Editing a nanobody against an MbtH domain protein

The target was an MbtH domain protein from Actinomycetes, possibly a single domain of a longer chain. The binder was a nanobody of 125 residues, numbered sequentially rather than by an antibody scheme.

Target sequence: MSDLVVRLSDTDHPVEVGGPNPTPGEFRRRLTELEYVFIRFPDTVGGTELGVSVDSTSTDLSGADFGSSSGVVHVEGTLTLDFEDVRCVADIDLATLRGRGRLVVVAGSRPVA

Starting nanobody: QVQLVESGGGSVQAGGSLRLSCAASGKLSNFNSVGWFRQAPGKEREGVAALYPKPGTTYYADSVKGRFTVSLDNAKNTVYLQMNSLKPEDTALYYCAASRDGLVASLKPEYYDYWGQGTQVTVSA

The two are predicted to dock like this:
């Protein structure tokens, strides 16, 4: 497991919406139409920007109002990082396009009965 | 196994244009990024342009910005590099490449997993 995967999975980090031209409208389009978003972790050396394939079954838009650019989106998705398959879990405030998130290593992450 | 095949290289006078094509045997939409790289004799391979198929996002090296355009035709499963206002310093072997890694490092060749064999572009003064 790479040092970057360990660092980004061991605790919550500040995150921001990445990619070019990050507006609430572009974030909505990527999130719902393209099912692919950019999530940036600015607190690593030089920052870390990730492309995340959205998991629509785990992503929750019910707390968000895209018309007023307010509320919080819960986004979950998958990516490969340094040859590891991981999930990205983040809560994003639409007013700021910033929030908190982390990676989750998939192996052993089963619900506890 | 994904194969990438470049075409469209050739010789052109400075100020001219060429359009490179990259055909893939697998769906390009299954990759995080597809990019164009080049290597001149005696120099290291450098990134030219990259495209992220799912969001449609593009990146360009400063030396080609405004002159080169990368695009994707999903129906033909082909990535193009339109090269305008060519200069002798654009002379190089041009490679198409693709990556599945989620780290956004758009023009760094070390993050690309699949490579074509290249097509030569020669720009005469």
């Amino acid at each position: 497991m790479s040092d970057l995967v360990v660092r980004l999975s061991d605790t919550d980090h500040p995150v921001e919406v990445g990619g070019p031209n990050p507006t609430p409208g572009e974030f909505r389009r990527r999130l719902t139409e393209l099912e692919y978003v950019f999530i940036r972790f600015p607190d690593t050396v030089g920052g870390t920007e990730l492309g995340v394939s959205v998991d629509s079954t785990s992503t929750d838009l019910s707390g968000a109002d895209f018309g007023s650019s307010s509320g919080v989106v819960h986004v979950e998705g998958t990516l490969t990082l340094d040859f590891e398959d991981v999930r990205c879990v983040a809560d994003i405030d639409l007013a700021t396009l910033r929030g908190r998130g982390r990676l989750v290593v998939v192996a052993g992450s089963r619900p506890v009965a | 196994q994904v194969q990438l095949v470049e075409s469209g290289g050739g010789s052109v006078q400075a100020g001219g244009s060429l359009r490179l094509s990259c055909a893939a045997s697998g769906k390009l939409s299954n990759f995080n990024s597809v990019g164009w790289f080049r290597q001149a004799p005696g120099k290291e391979r450098e990134g030219v342009a990259a495209l992220y198929p799912k969001p449609g996002t593009t990146y360009y090296a400063d030396s080609v910005k405004g002159r080169f355009t990368v695009s994707l035709d999903n129906a033909k499963n082909t990535v193009y590099l339109q090269m305008n206002s060519l200069k002798p310093e654009d002379t190089a072997l041009y490679y198409c490449a693709a990556s599945r890694d989620g780290l956004v490092a758009s023009l760094k060749p070390e993050y690309y997993d699949y490579w074509g064999q290249g097509t030569q572009v020669t720009v005469s003064a």

The site covered target strand residues Y36, F38, T48 to G51, S53 and L79 to L81, bordered by loop residues G19, P20, E35, D82 and F83 and helix residues R29, R30 and L34. Every structure and every effect on binding described here came from computation, not experiment. Each variant was made from the best design so far and compared with it, and all edits were in the binder.

The first variant was K54Y, in CDR2, where the lysine lay against target Y36 and hydrogen-bonded to target S53. The modelled interaction got much weaker, and the tyrosine variant could not be placed reliably on the target. A rigid ring may fit poorly where a slender, flexible chain had run alongside Y36.

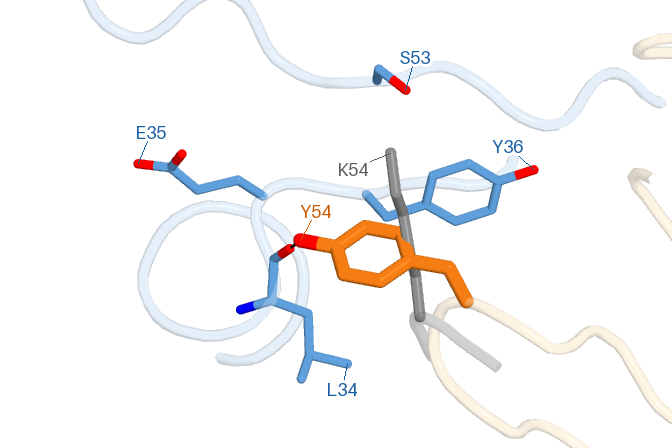
K54Y near target E35, Y36 and S53, with the old side chain gray, the new one orange and target residues blue. Here and below, any dashes link polar atoms that lie close in one sampled model; the text follows the consensus of the predictions, so the two can differ.

G102R changed a CDR3 glycine whose backbone hydrogen-bonded to the backbones of target G51 and T80. The result was a large predicted loss, with no dependable binding geometry. Such bonds require the main chains to come close, which probably left little room for a side chain.

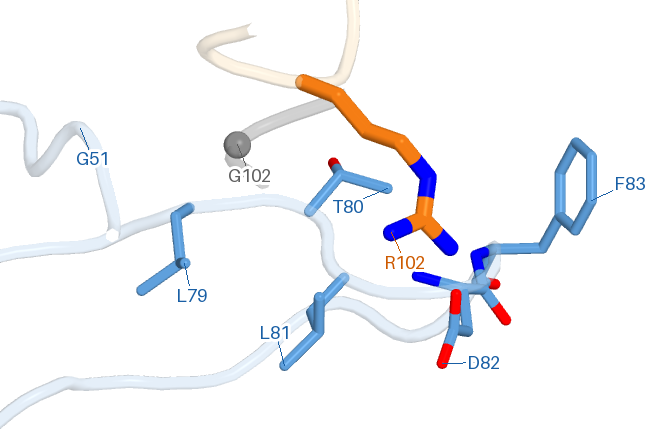
G102R overlaid on the earlier design's pose, near target G51, T80 and L81.

Y52L replaced a CDR2 tyrosine that rested on target F38. It was predicted to be deleterious, and the position of the binder became uncertain. Leucine is hydrophobic too, but may be a poor substitute for a flat aromatic surface next to a phenylalanine.

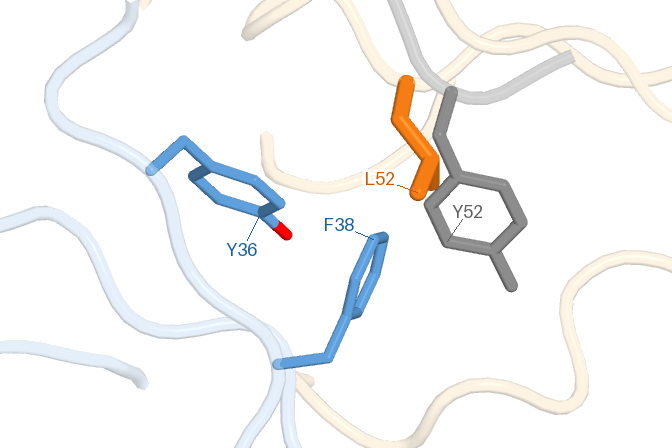
Y52L with target Y36 and F38.

Y52E/L103P edited the same tyrosine along with a CDR3 leucine that only grazed target T48, E49, L50 and L81. Predicted binding fell sharply, and no clear arrangement emerged. Glutamate would put a charge beside the nonpolar F38, while proline could distort the backbone between binder G102 and V104, both hydrogen-bonded to the target. Either could have been responsible.

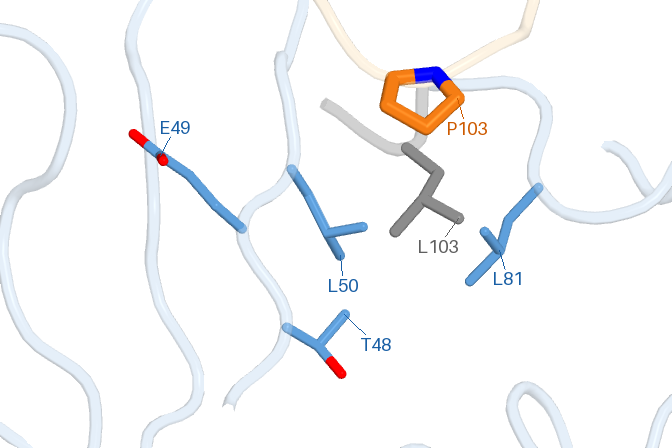
L103P overlaid on the earlier design's pose, near target T48, E49, L50 and L81.

D101A/G102K/L103E rewrote the glycine and both its neighbours. Binder D101 had hydrogen-bonded to the backbone of target D82, despite sitting near that residue's negative charge. The combination was predicted to be strongly deleterious and gave no trustworthy complex. Alanine would remove the charge repulsion but also the side chain's ability to hydrogen-bond, and the lysine at 102 might have been enough to disrupt the fit.

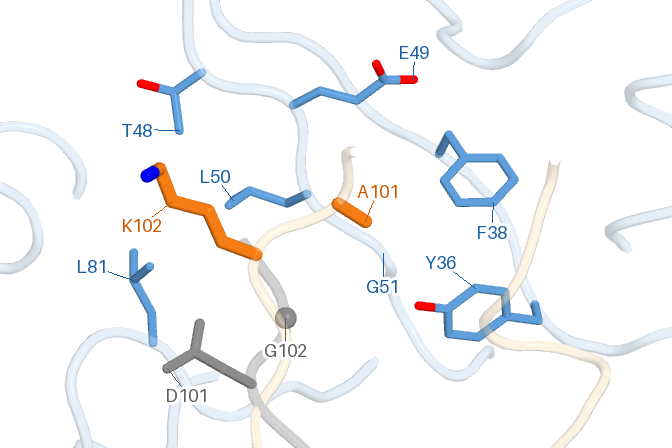
G102K and D101A with target E49, L50, G51 and L81.

N32G/D101E removed a CDR1 asparagine that hydrogen-bonded to target Y36 and lengthened the aspartate next to target D82. The modelled interaction weakened greatly, leaving the binding mode unresolved. Glycine has no side chain to offer Y36, and glutamate keeps the like charge while possibly overreaching the D82 backbone. The two effects could not be separated.

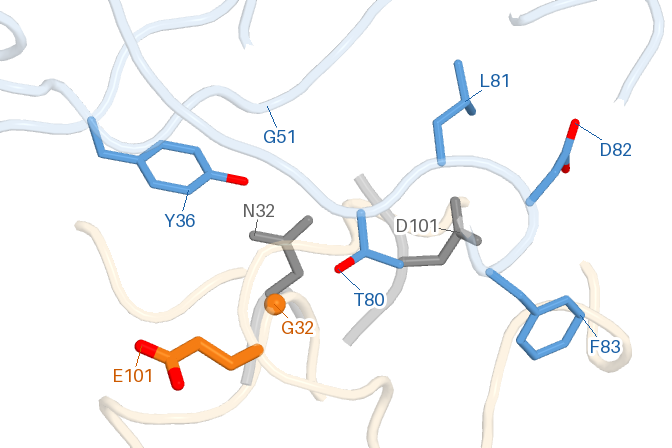
D101E and N32G overlaid on the earlier design's pose, with target Y36, L81 and D82.

S106R altered a CDR3 serine that had no consistent contact with the target. It brought a large predicted gain and became the best design so far. The arginine formed a salt bridge with target E49, whose backbone was already held by binder V104. Its length and positive charge apparently let it reach an acidic group that serine could not, without disturbing the backbone pairing.

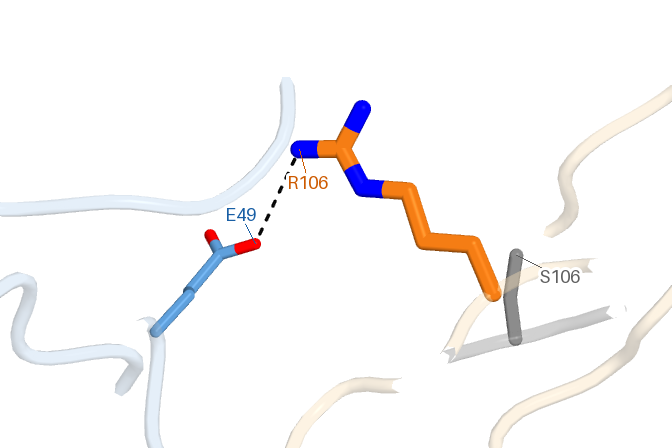
S106R with target E49.

G102Y, made with R106 in place, returned to the glycine bonded to target G51 and T80. It was predicted to be highly deleterious, and the model found no convincing placement. An uncharged aromatic side chain had now fared as poorly as arginine, suggesting a problem of space or backbone shape rather than charge.

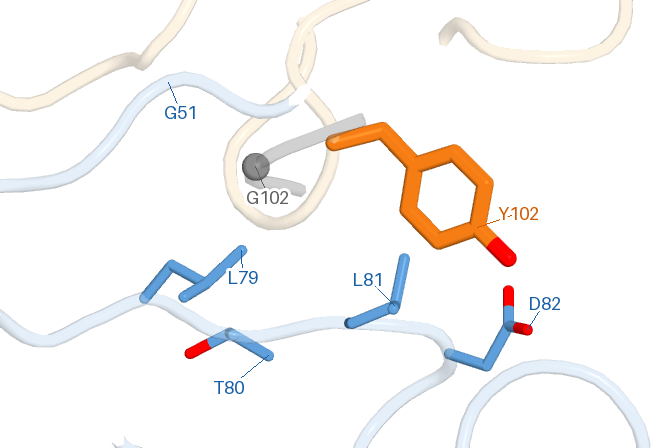
G102Y overlaid on the earlier design's pose, near target G51, T80 and L81.

G102I/V104K paired another replacement of the glycine with an edit to a CDR3 valine that packed against target F38, E49 and L50 and shared a backbone hydrogen bond with E49. A large predicted loss followed, again without a reliable structure. Lysine would bring a charge into a largely hydrophobic contact, but the accompanying edit at 102 prevented judging it alone.

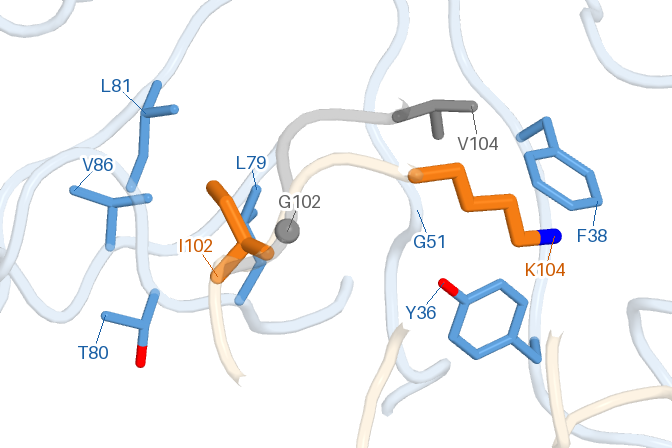
V104K and G102I overlaid on the earlier design's pose, with target F38, G51 and T80.

Y59R/L103F changed a CDR2 tyrosine lying against target P20 and the leucine that brushed target T48 to L50 and L81. The modelled interaction became far weaker and the docking ambiguous. Aromatic rings often stack well on proline, so losing Y59 may have mattered, or phenylalanine may have crowded CDR3.

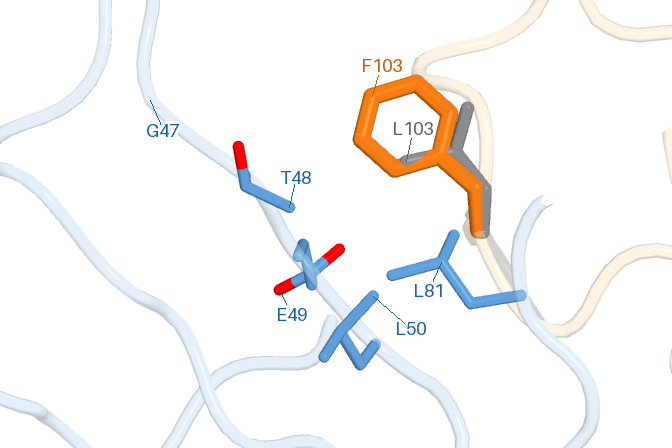
L103F with target T48, E49, L50 and L81.

N32H/V104I edited the asparagine, which in the best design so far only skimmed target Y36, and the valine against target F38, E49 and L50. The pair was predicted to be beneficial, and both edits were carried forward. H32 packed against Y36 and hydrogen-bonded to it, as a polar ring can. I104 kept the valine's contacts and extended to target G51, plausibly filling spare room with its extra carbon. Either edit could have supplied the gain, which came even though binder K54 lost its hydrogen bond to target S53.

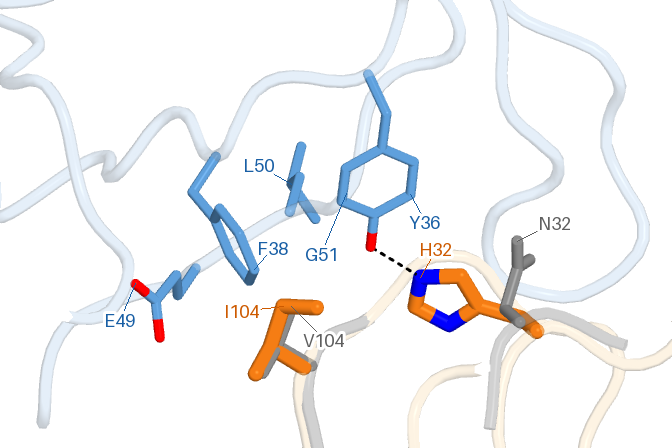
V104I and N32H with target Y36, F38, E49, L50 and G51.

T57I/I104V/R106S changed a CDR2 threonine against target P20 and F38, and restored the starting residues at 104, which reached target G51, and 106, which paired with target E49. Predicted binding dropped steeply. I57 touched the same residues as threonine, but the G51 packing and the salt bridge were gone. Given the earlier effect of S106R alone, removing the arginine was probably a major cause.

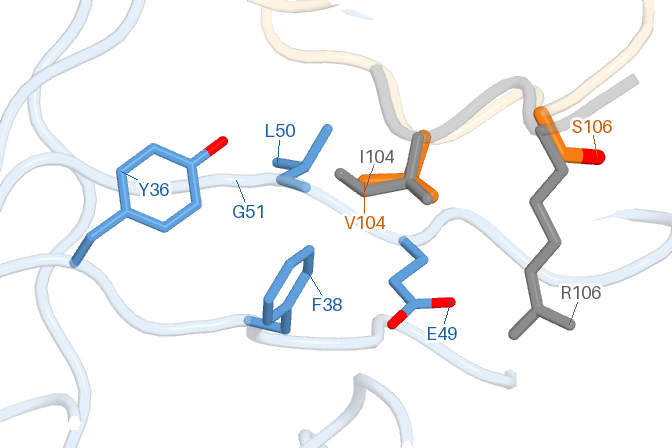
I104V and R106S with target F38, E49, L50 and G51.

L103T/I104L replaced the lightly touching leucine and the isoleucine that covered target F38 and E49 to G51. This gave a large predicted loss and no well-defined complex. Threonine is smaller and more polar than leucine, while leucine at 104 lacks the branch near the backbone that helps valine and isoleucine favor an extended strand. Either change might have loosened the pairing with the target.

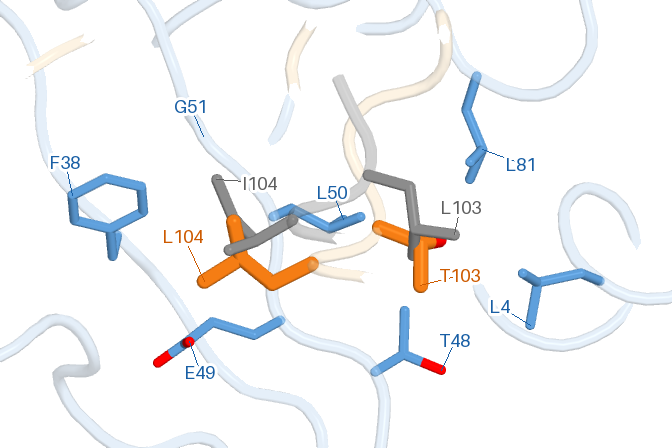
I104L and L103T with target F38, T48, E49, L50 and L81.

Y59G/R100K/G102K edited the tyrosine, by then only glancing off target G19, P20 and F38, a CDR3 arginine in faint contact with target T80, and the glycine bonded to target G51 and T80. The modelled interaction was much weaker, with no credible orientation. G102K was the likeliest cause, since every variant with a side chain there had fared similarly.

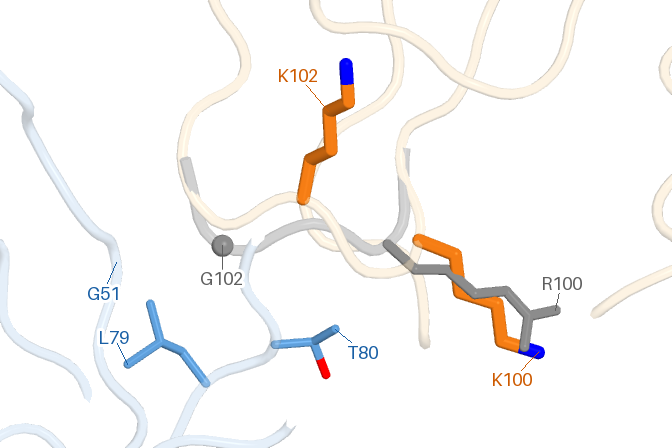
G102K and R100K overlaid on the earlier design's pose, near target G51, L79 and T80.

T57V/A105G changed the threonine on target P20 and F38 and a CDR3 alanine with no lasting target contact. It was predicted to be neutral and was not kept. Valine, nearly the same shape as threonine, met the same residues, and G105 stayed clear of the target. Binder L103 settled against target L50 without any evident net benefit.

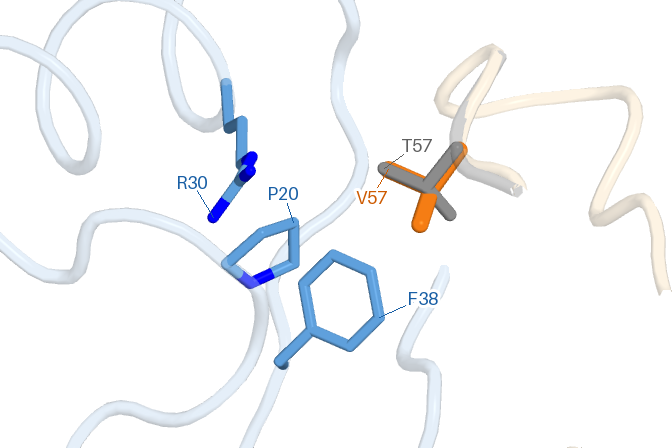
T57V with target P20, R30 and F38.

T57V/S99T/E110D combined the same edit beside target P20 and F38 with changes to two CDR3 residues that did not regularly touch the target. The modelled interaction got stronger, and all three edits were kept. V57 retained the threonine's partners, and neither T99 nor D110 gained any, so the contacts did not explain the result. An effect on the shape of CDR3 was possible, but no edit was tested alone.

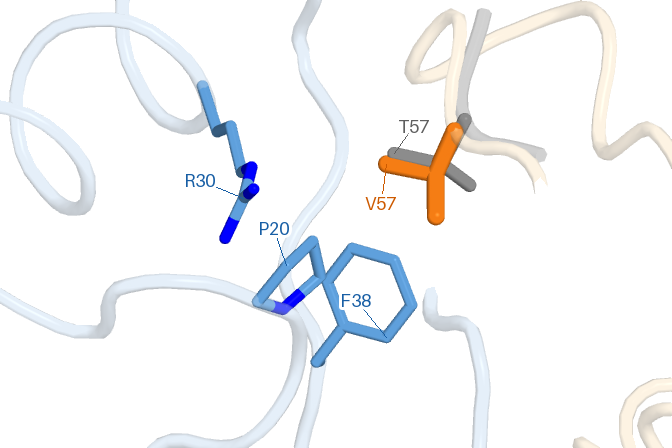
T57V alongside target P20, R30 and F38.

This variant was the best design overall. It carried N32H/T57V/S99T/V104I/S106R/E110D, had a confidently modelled interface, and was predicted to bind far better than the start.

Final nanobody: QVQLVESGGGSVQAGGSLRLSCAASGKLSNFHSVGWFRQAPGKEREGVAALYPKPGVTYYADSVKGRFTVSLDNAKNTVYLQMNSLKPEDTALYYCAATRDGLIARLKPDYYDYWGQGTQVTVSA

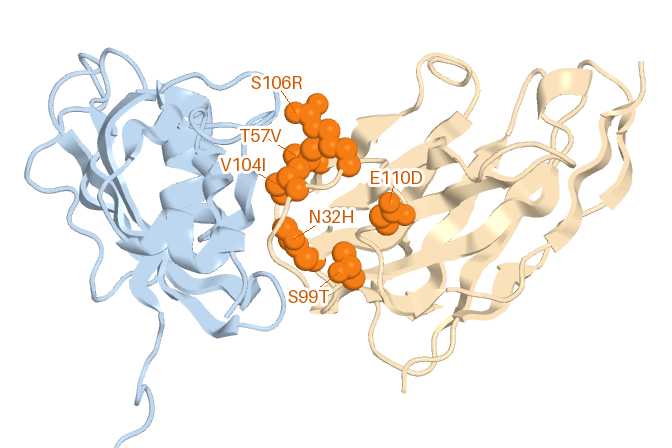
The final complex, with the target pale blue, the binder pale orange and side chains that differ from the start as orange spheres.

Against this target, the predictions favor a CDR3 that pairs closely with the strand backbone. That means glycine at binder 102, bonded to target G51 and T80, and a hydrophobic residue branched near the backbone at 104, with isoleucine in the best design covering target F38 and E49 to G51. Arginine at 106, reaching target E49, was the only edit shown to give a predicted gain by itself. Binder D101 held the backbone of target D82 and packed against L81 despite the like charge, though it was never edited alone.

Around target Y36, the predictions favor histidine at binder 32, tested only together with I104, and lysine at 54, which finally also hydrogen-bonded to the backbone of target E35. Binder P55 lay on Y36 and F38, and a small branched residue at 57 covered P20 and F38. They argue against any side chain at 102, tyrosine at 54, and replacing Y52 with leucine, even though Y52 was not among the main final contacts. Edits at 59 and 103, and lysine or leucine at 104, appeared only in combinations with large predicted losses, so they call for caution, although their individual effects remained unknown.